# Substitutions in a minibinder against a bacterial ankyrin domain protein

Target, a bacterial ankyrin domain protein: MVKEIDYDLLIAIEESDVRKFQIALEKGANINGIVSEEYKKYGDFESSCGFTFLAVAAEMALYEIINAHHDKKGFDKEEYEKEYSDAFEIFNTLKALKPNENQEGCTSAKICIEGIAQTREMELYDDPYCYGYDEFDEEMSEDEWISEDPAIEYLKSFKFE

Starting minibinder: EEKRRELLQYAKELVERALENIDPEEKPSVYSILEEALEALTEMLEKNEDIGDDNVSRLLHKAFALAIRIEERRRAAQ

Predicted structure:
Amino acid sequence: MVKEIDYDLLIAIEESDVRKFQIALEKGANINGIVSEEYKKYGDFESSCGFTFLAVAAEMALYEIINAHHDKKGFDKEEYEKEYSDAFEIFNTLKALKPNENQEGCTSAKICIEGIAQTREMELYDDPYCYGYDEFDEEMSEDEWISEDPAIEYLKSFKFE
Amino acid sequence: EEKRRELLQYAKELVERALENIDPEEKPSVYSILEEALEALTEMLEKNEDIGDDNVSRLLHKAFALAIRIEERRRAAQ
């Protein structure tokens, strides 16, 4: 049975609204929430059913890495984290509370990040020039350039247990 | 180009295996996401079309996360 306060937490995560997030936590929202169709009775939401609330937070923080530009100087993770600082605050706060990511039938934050990384890899092979590949750099092939993508390495750096 | 096709084919097969292991009556929204992703991947392979569209990327990352979860659960049950 889902509660309205749990819906409020989900929406705060989707909106990257740190204040709403803190209020929902203070009111006892379930940090182990899993997105389900039952939340529709409280309003609309965009997150995929089956995602844990931590997975939704990971998506909000990390999804845009799919589109990140990559040149010879690499991926600027500090600039990225500053741009999405509210989403990262929510993700890091929720992760520190150690929600249950092993619930039956859920999609965990770890798996969500793996899906983001796989999508980025497909985008790089689809059109590497949109992401910074310079064909005049004869010292590095497309395959080498993609295999060294620092944005994918950043995604893989997130540890869960 | 050849690597692109290989990656798309792998992704399509991953989604196809996930669909074989999900009951559409139990998890209709998950099934729908995977079906839509399979259609998109099939079109990209058949028409040699670029991904190119943010809506496709938003669909695919969700489908991949779901497919990975389903495959991990299947392997754990063996």

All structures and binding effects here are model predictions, so experiments might show something different.

## R58->V and F64->A

Both substitutions lay in binder helix 3. R58 had hydrogen-bonded to target Y63 and formed a salt bridge with target E64, while F64 rested on target Q118, T119 and M122. The pair was predicted to be severely damaging, and the starting design remained the current lead. The variant could not be placed reliably on the target. Shrinking both side chains may have removed too much interface, but neither could be blamed alone.

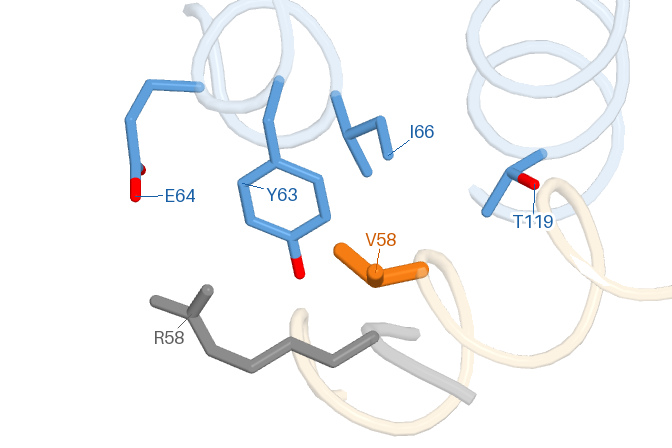
R58->V laid onto the earlier design's pose near target Y63 and E64, with the old side chain gray, the new one orange and target residues blue. These views use one predicted model apiece and draw its polar contacts as dashes; some don't hold up in repeat predictions, and the text doesn't count them.

## R69->D

R69, in helix 3, had touched target G105, C106, T107 and I111, hydrogen-bonding to T107 and the G105 backbone. Aspartate was predicted to be highly advantageous, and this variant became the current lead. D69 kept the T107 bond and I111 contact, while binder R73 gained a hydrogen bond to the target's C106 backbone. The shorter side chain may have let R73 approach this loop. The gain came even though binder R58 lost its salt bridge.

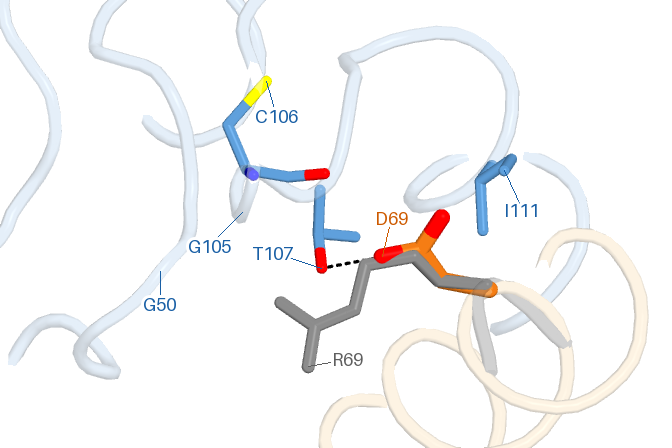
R69->D beside target G105, C106, T107 and I111.

## E1->S and D50->K

The binder's N-terminal E1 had no lasting target contact, and its loop residue D50 sat near the like-charged target D126. Together, the substitutions were predicted to be strongly advantageous, and both were carried forward. K50 lay against D126 and formed a salt bridge with target D127, S1 grazed target Y125, and binder R58 regained its salt bridge. Turning repulsion into attraction was the likeliest explanation, although D50->K was not tested alone.

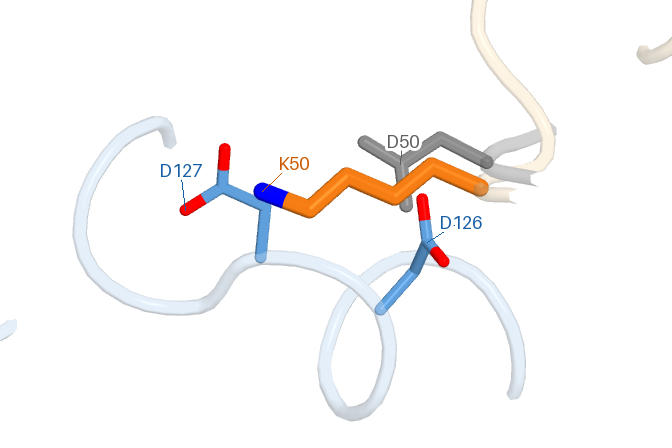
D50->K next to target D126 and D127.

## K3->R and K27->V

K3 in helix 1 had leaned on target Y125, and K27, in a binder loop, had brushed target G105. This combination was predicted to be damaging and was dropped. R3 added a salt bridge to target D143, whereas V27 made no consistent contact. Losing the lysine or placing a branched residue in the loop may have outweighed the new bridge, but the effects were not separated.

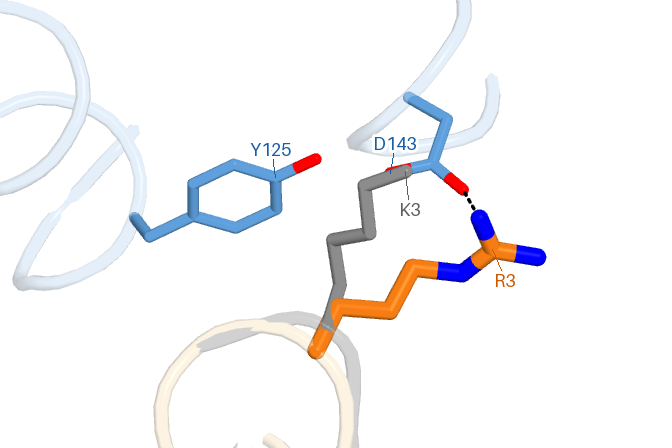
K3->R with target Y125 and D143.

## A65->E

The small A65 in helix 3 had nestled against target F51 and I111. Glutamate was predicted to be very damaging, so alanine stayed. E65 touched target F51 and C112 and came close to the negative target E59, while binder D54 and R58 lost contacts with target Y63 and E64. Both bulk and charge probably suited this hydrophobic spot poorly.

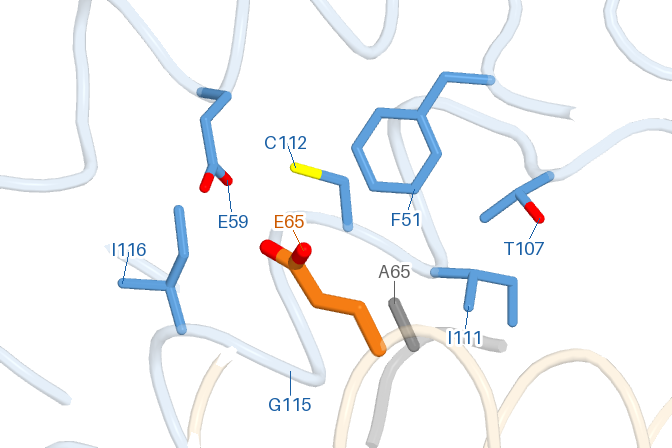
A65->E among target F51, E59, I111 and C112.

## F64->I

The ring of binder F64 had covered Q118, T119 and M122 on a target helix. Isoleucine was predicted to be tolerated, with no clear change, and was not adopted. I64 met target G115, Q118 and M122, suggesting that a smaller hydrophobic side chain could serve about as well.

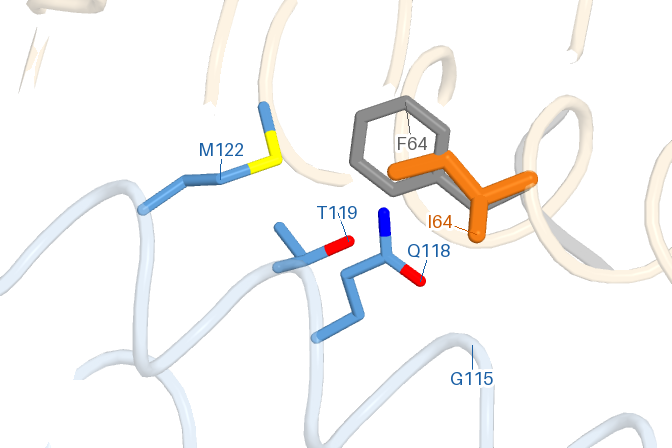
F64->I facing target G115, Q118, T119 and M122.

## R4->H and V30->W

R4 in helix 1 had contacted target Y125 and formed a salt bridge with target D126; V30 in helix 2 had only skimmed target C49. The prediction for this pair was heavily damaging, leaving the current lead in place. H4 replaced the bridge with a hydrogen bond, and W30 still hardly reached C49. Weaker charge pairing, poorly accommodated tryptophan bulk, or both could have been responsible.

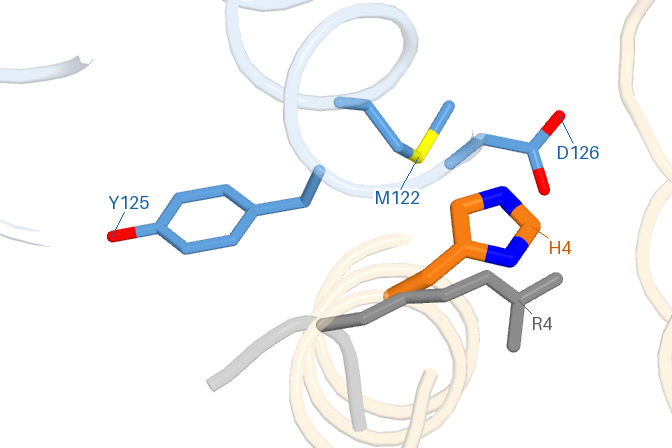
R4->H near target Y125 and D126.

## L8->I

L8 in helix 1 had rested against target M122. Its isomer isoleucine was predicted to be tolerated but offered no advantage, so leucine remained. I8 kept the same contact, and the flexible methionine could probably accommodate either shape.

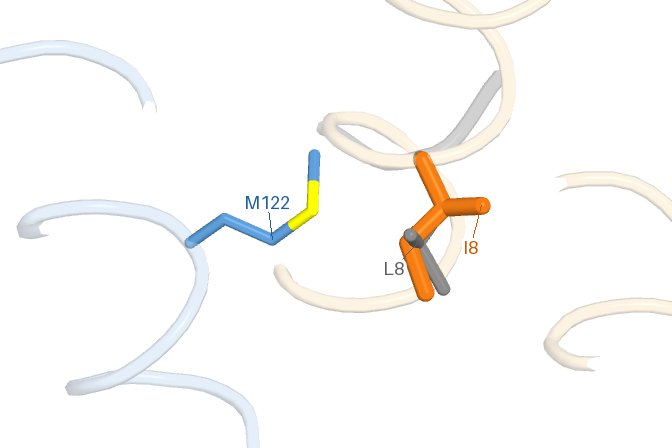
L8->I against target M122.

## I33->W

I33 in helix 2 had made only glancing contact with target S48. Tryptophan here was predicted to be severely damaging and was discarded. W33 pressed more fully against S48, and binder S29 gained a hydrogen bond to target E37. These added contacts did not explain the loss.

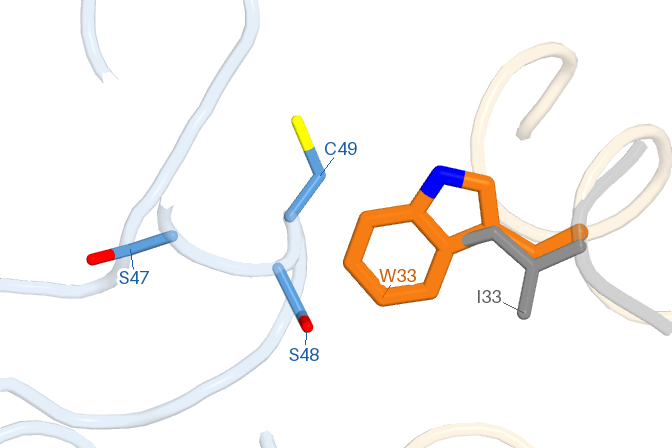
I33->W alongside target S47, S48 and C49.

## L66->H

L66 in helix 3 had lain against target F51. Histidine was predicted to be advantageous and joined the current lead. H66 contacted target G50 and F51 and hydrogen-bonded to the target's C49 backbone and T107, while binder D69 gave up its own T107 bond. Histidine probably suited this site because its ring could preserve packing while satisfying polar groups in the target's loops.

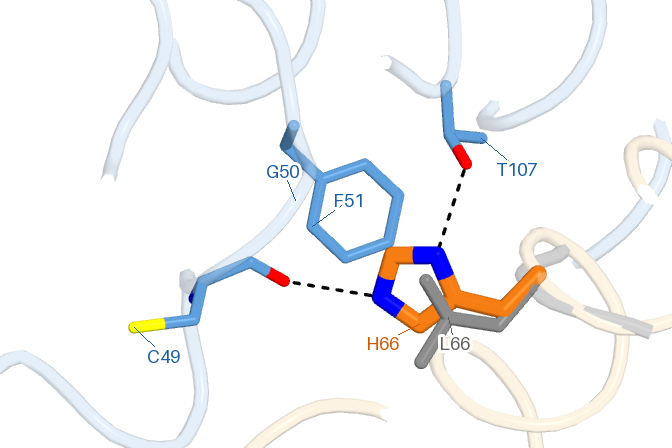
L66->H amid target C49, G50, F51 and T107.

## H61->L

H61 in helix 3 had sat among target E59, Y63, I116 and T119, with hydrogen bonds to E59 and T119. Leucine was predicted to be tolerated, roughly matching the current lead without replacing it. L61 lost the E59 hydrogen bond but touched target E59, I66 and I116, and binder R58 formed a salt bridge with E59. Hydrophobic contact and rearranged neighbors may have compensated.

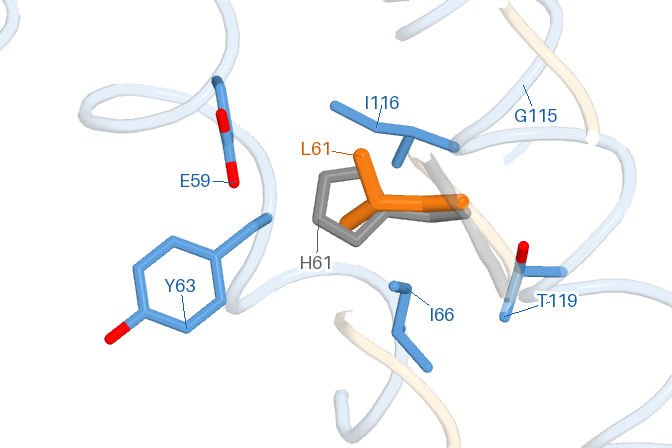
H61->L surrounded by target E59, Y63, I66, I116 and T119.

## R4->D and R73->K

Binder R4 had paired with target D126, and R73 in helix 3 had hydrogen-bonded to the backbone of target Q103 and C106. With little net change, the substitutions were predicted to be tolerated; neither was kept. D4 still touched target Y125 but faced the like charge of D126, and K73 retained only the C106 bond. The R4 salt bridge thus appeared dispensable, unless K73 masked its loss.

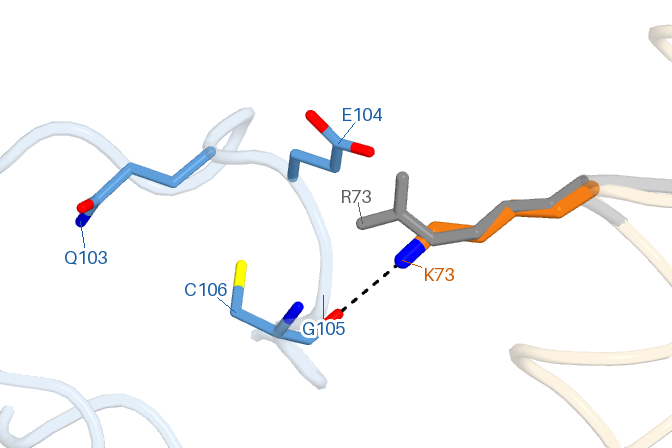
R73->K by target Q103, E104, G105 and C106.

## L7->K

L7 in helix 1 had contacted target E121 and Y125. Lysine was predicted to be tolerated without benefit, and the current lead stood. K7 stayed against Y125 and formed a salt bridge with E121. The cost of stripping water from these charges may have canceled their attraction.

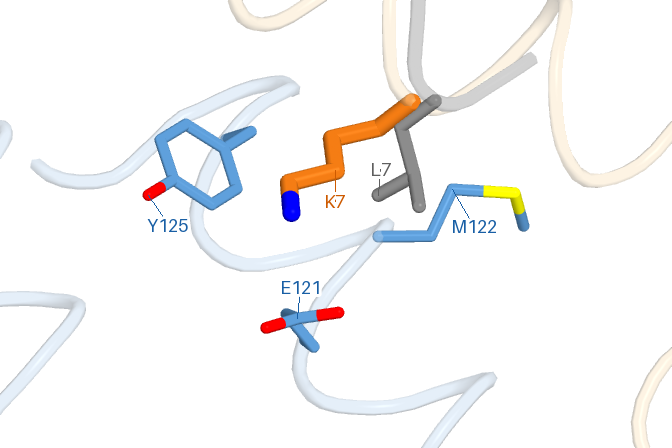
L7->K beside target E121 and Y125.

## L60->Y

L60 in helix 3 had lightly touched target T119 and M122. The larger tyrosine was predicted to be damaging and was not retained. Y60 made fuller contact with M122, but binder D54 lost its hydrogen bond to target Y63. The ring may have nudged the helix out of position.

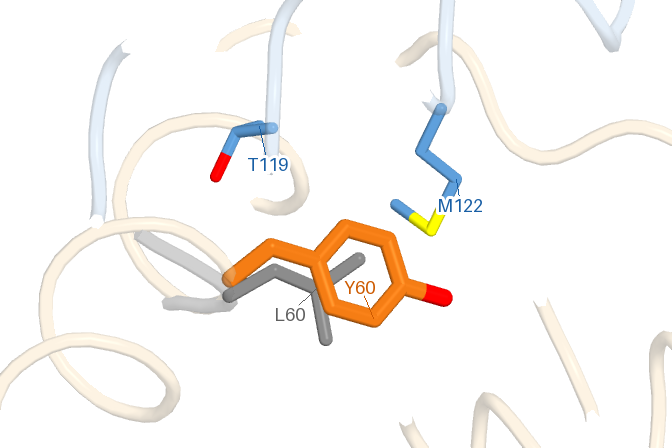
L60->Y near target T119 and M122.

## A65->Q

Binder A65, still tucked against target F51 and I111, was replaced with uncharged glutamine. This was predicted to be strongly damaging, and alanine was kept. Q65 hydrogen-bonded to the target's C112 backbone but lost I111, and binder D54 and R58 again lost polar contacts. Since glutamine fared as badly as glutamate, size was a likelier cause than charge alone.

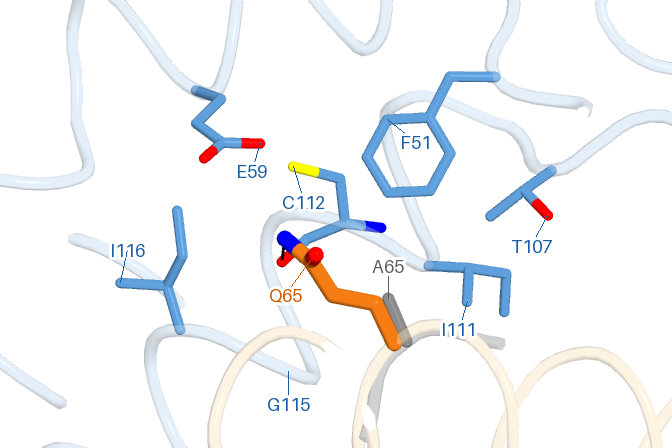
A65->Q among target F51, I111 and C112.

## F64->E

Glutamate introduced a charge where binder F64 had lain across target Q118, T119 and M122. It was predicted to be tolerated, making no real difference, and the current lead was unchanged. E64 of the binder hydrogen-bonded to T119, and binder R58 paired with target E59. These polar contacts may have offset the lost packing.

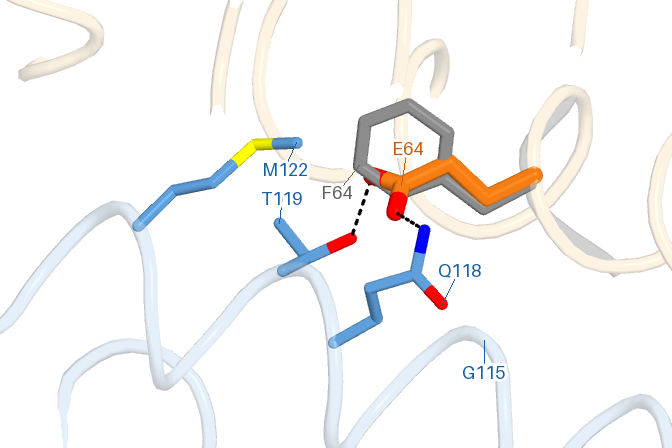
F64->E opposite target Q118, T119 and M122.

## F64->T

Threonine next replaced the same binder ring over target Q118, T119 and M122. This too was predicted to be tolerated, about level with the current lead, and was not carried forward. T64 touched only target G115 and Q118. Taken with isoleucine and glutamate, it suggested that the aromatic ring mattered less than its broad contact implied.

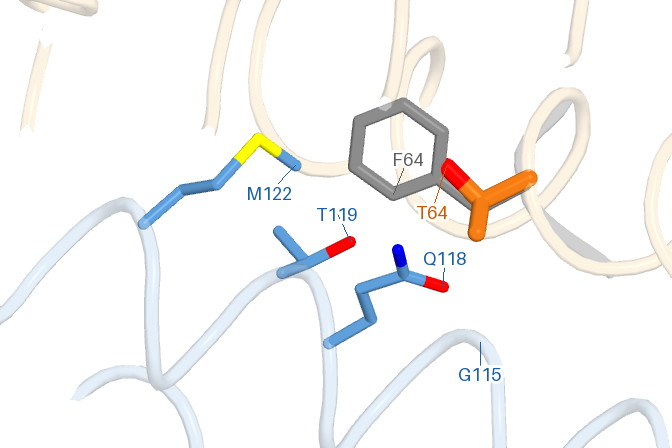
F64->T with target G115, Q118, T119 and M122.

## A11->L

A11 in helix 1 had scarcely reached target Q118 and M122. Predicted to be tolerated but no better, leucine was not adopted. L11 settled against Q118, while contacts elsewhere were both gained and lost. Filling this space apparently added little overall.

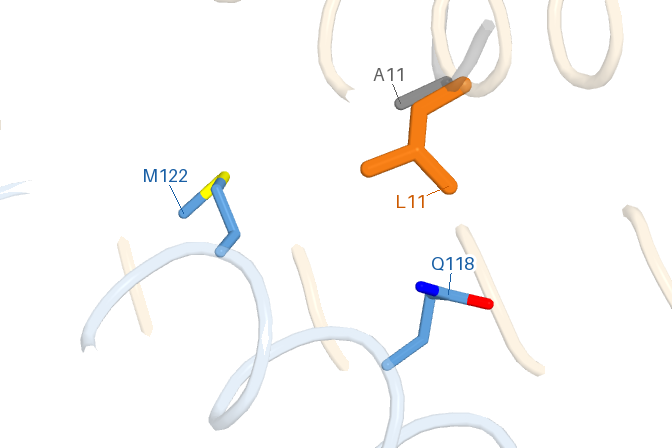
A11->L next to target Q118 and M122.

## R58->L and H61->R

In helix 3, R58 had engaged target Y63 and E64, and H61 had contacted target E59, Y63, I116 and T119. Changing both was predicted to be highly damaging, so the current lead stayed. L58 lost the salt bridge and only grazed the target, while R61 bonded to the Y63 backbone and left E59. Losing both acidic partners may have been costly, though neither substitution was isolated.

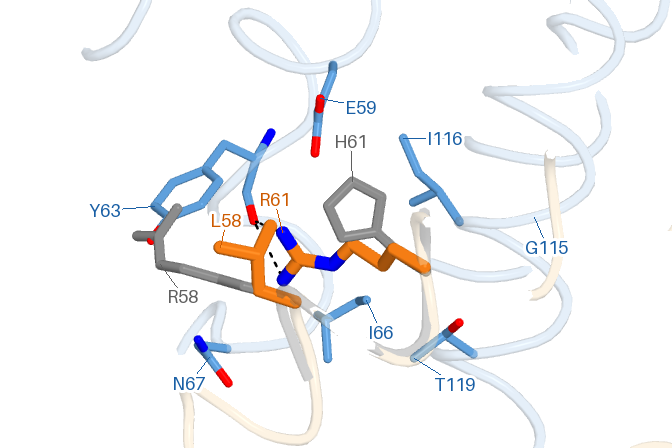
R58->L and H61->R near target E59, Y63, I66, I116 and T119.

## The design with E1->S, D50->K, L66->H and R69->D

The best design overall carried these substitutions and was predicted to bind far better than the start, with a confidently modelled interface.

Final sequence: SEKRRELLQYAKELVERALENIDPEEKPSVYSILEEALEALTEMLEKNEKIGDDNVSRLLHKAFAHAIDIEERRRAAQ

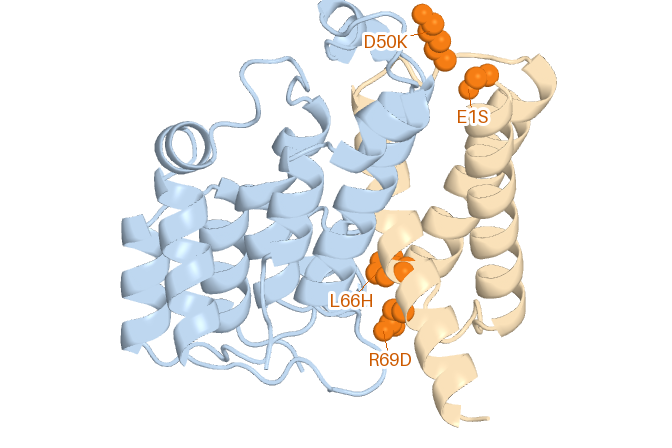
The whole final complex, with the target pale blue, the binder pale orange and side chains that differ from the start as orange spheres.

## What the predictions favored

Binder helix 3 carried most of the interface, and its clearest preference was for a small residue at position 65, against target F51 and I111. Nearby, the predictions favored histidine at 66, which combined packing with hydrogen bonds to target loops, and a short aspartate over arginine at 69. Lysine at binder position 50 suited the acidic target D126 and D127, although its predicted benefit was seen only alongside E1->S.

Keeping binder R58 looked prudent, since both variants lacking it fared far worse, though each carried another substitution. Binder position 64 accepted hydrophobic, polar and acidic side chains, and positions 7, 8, 11 and 61 each tolerated an alternative without gain.

The predictions argued against longer polar side chains at binder position 65 and large aromatics at 33 and 60, and possibly at 30. An added salt bridge or fuller contact did not by itself improve predicted binding; matching each side chain's size and polarity to its site appeared to matter more.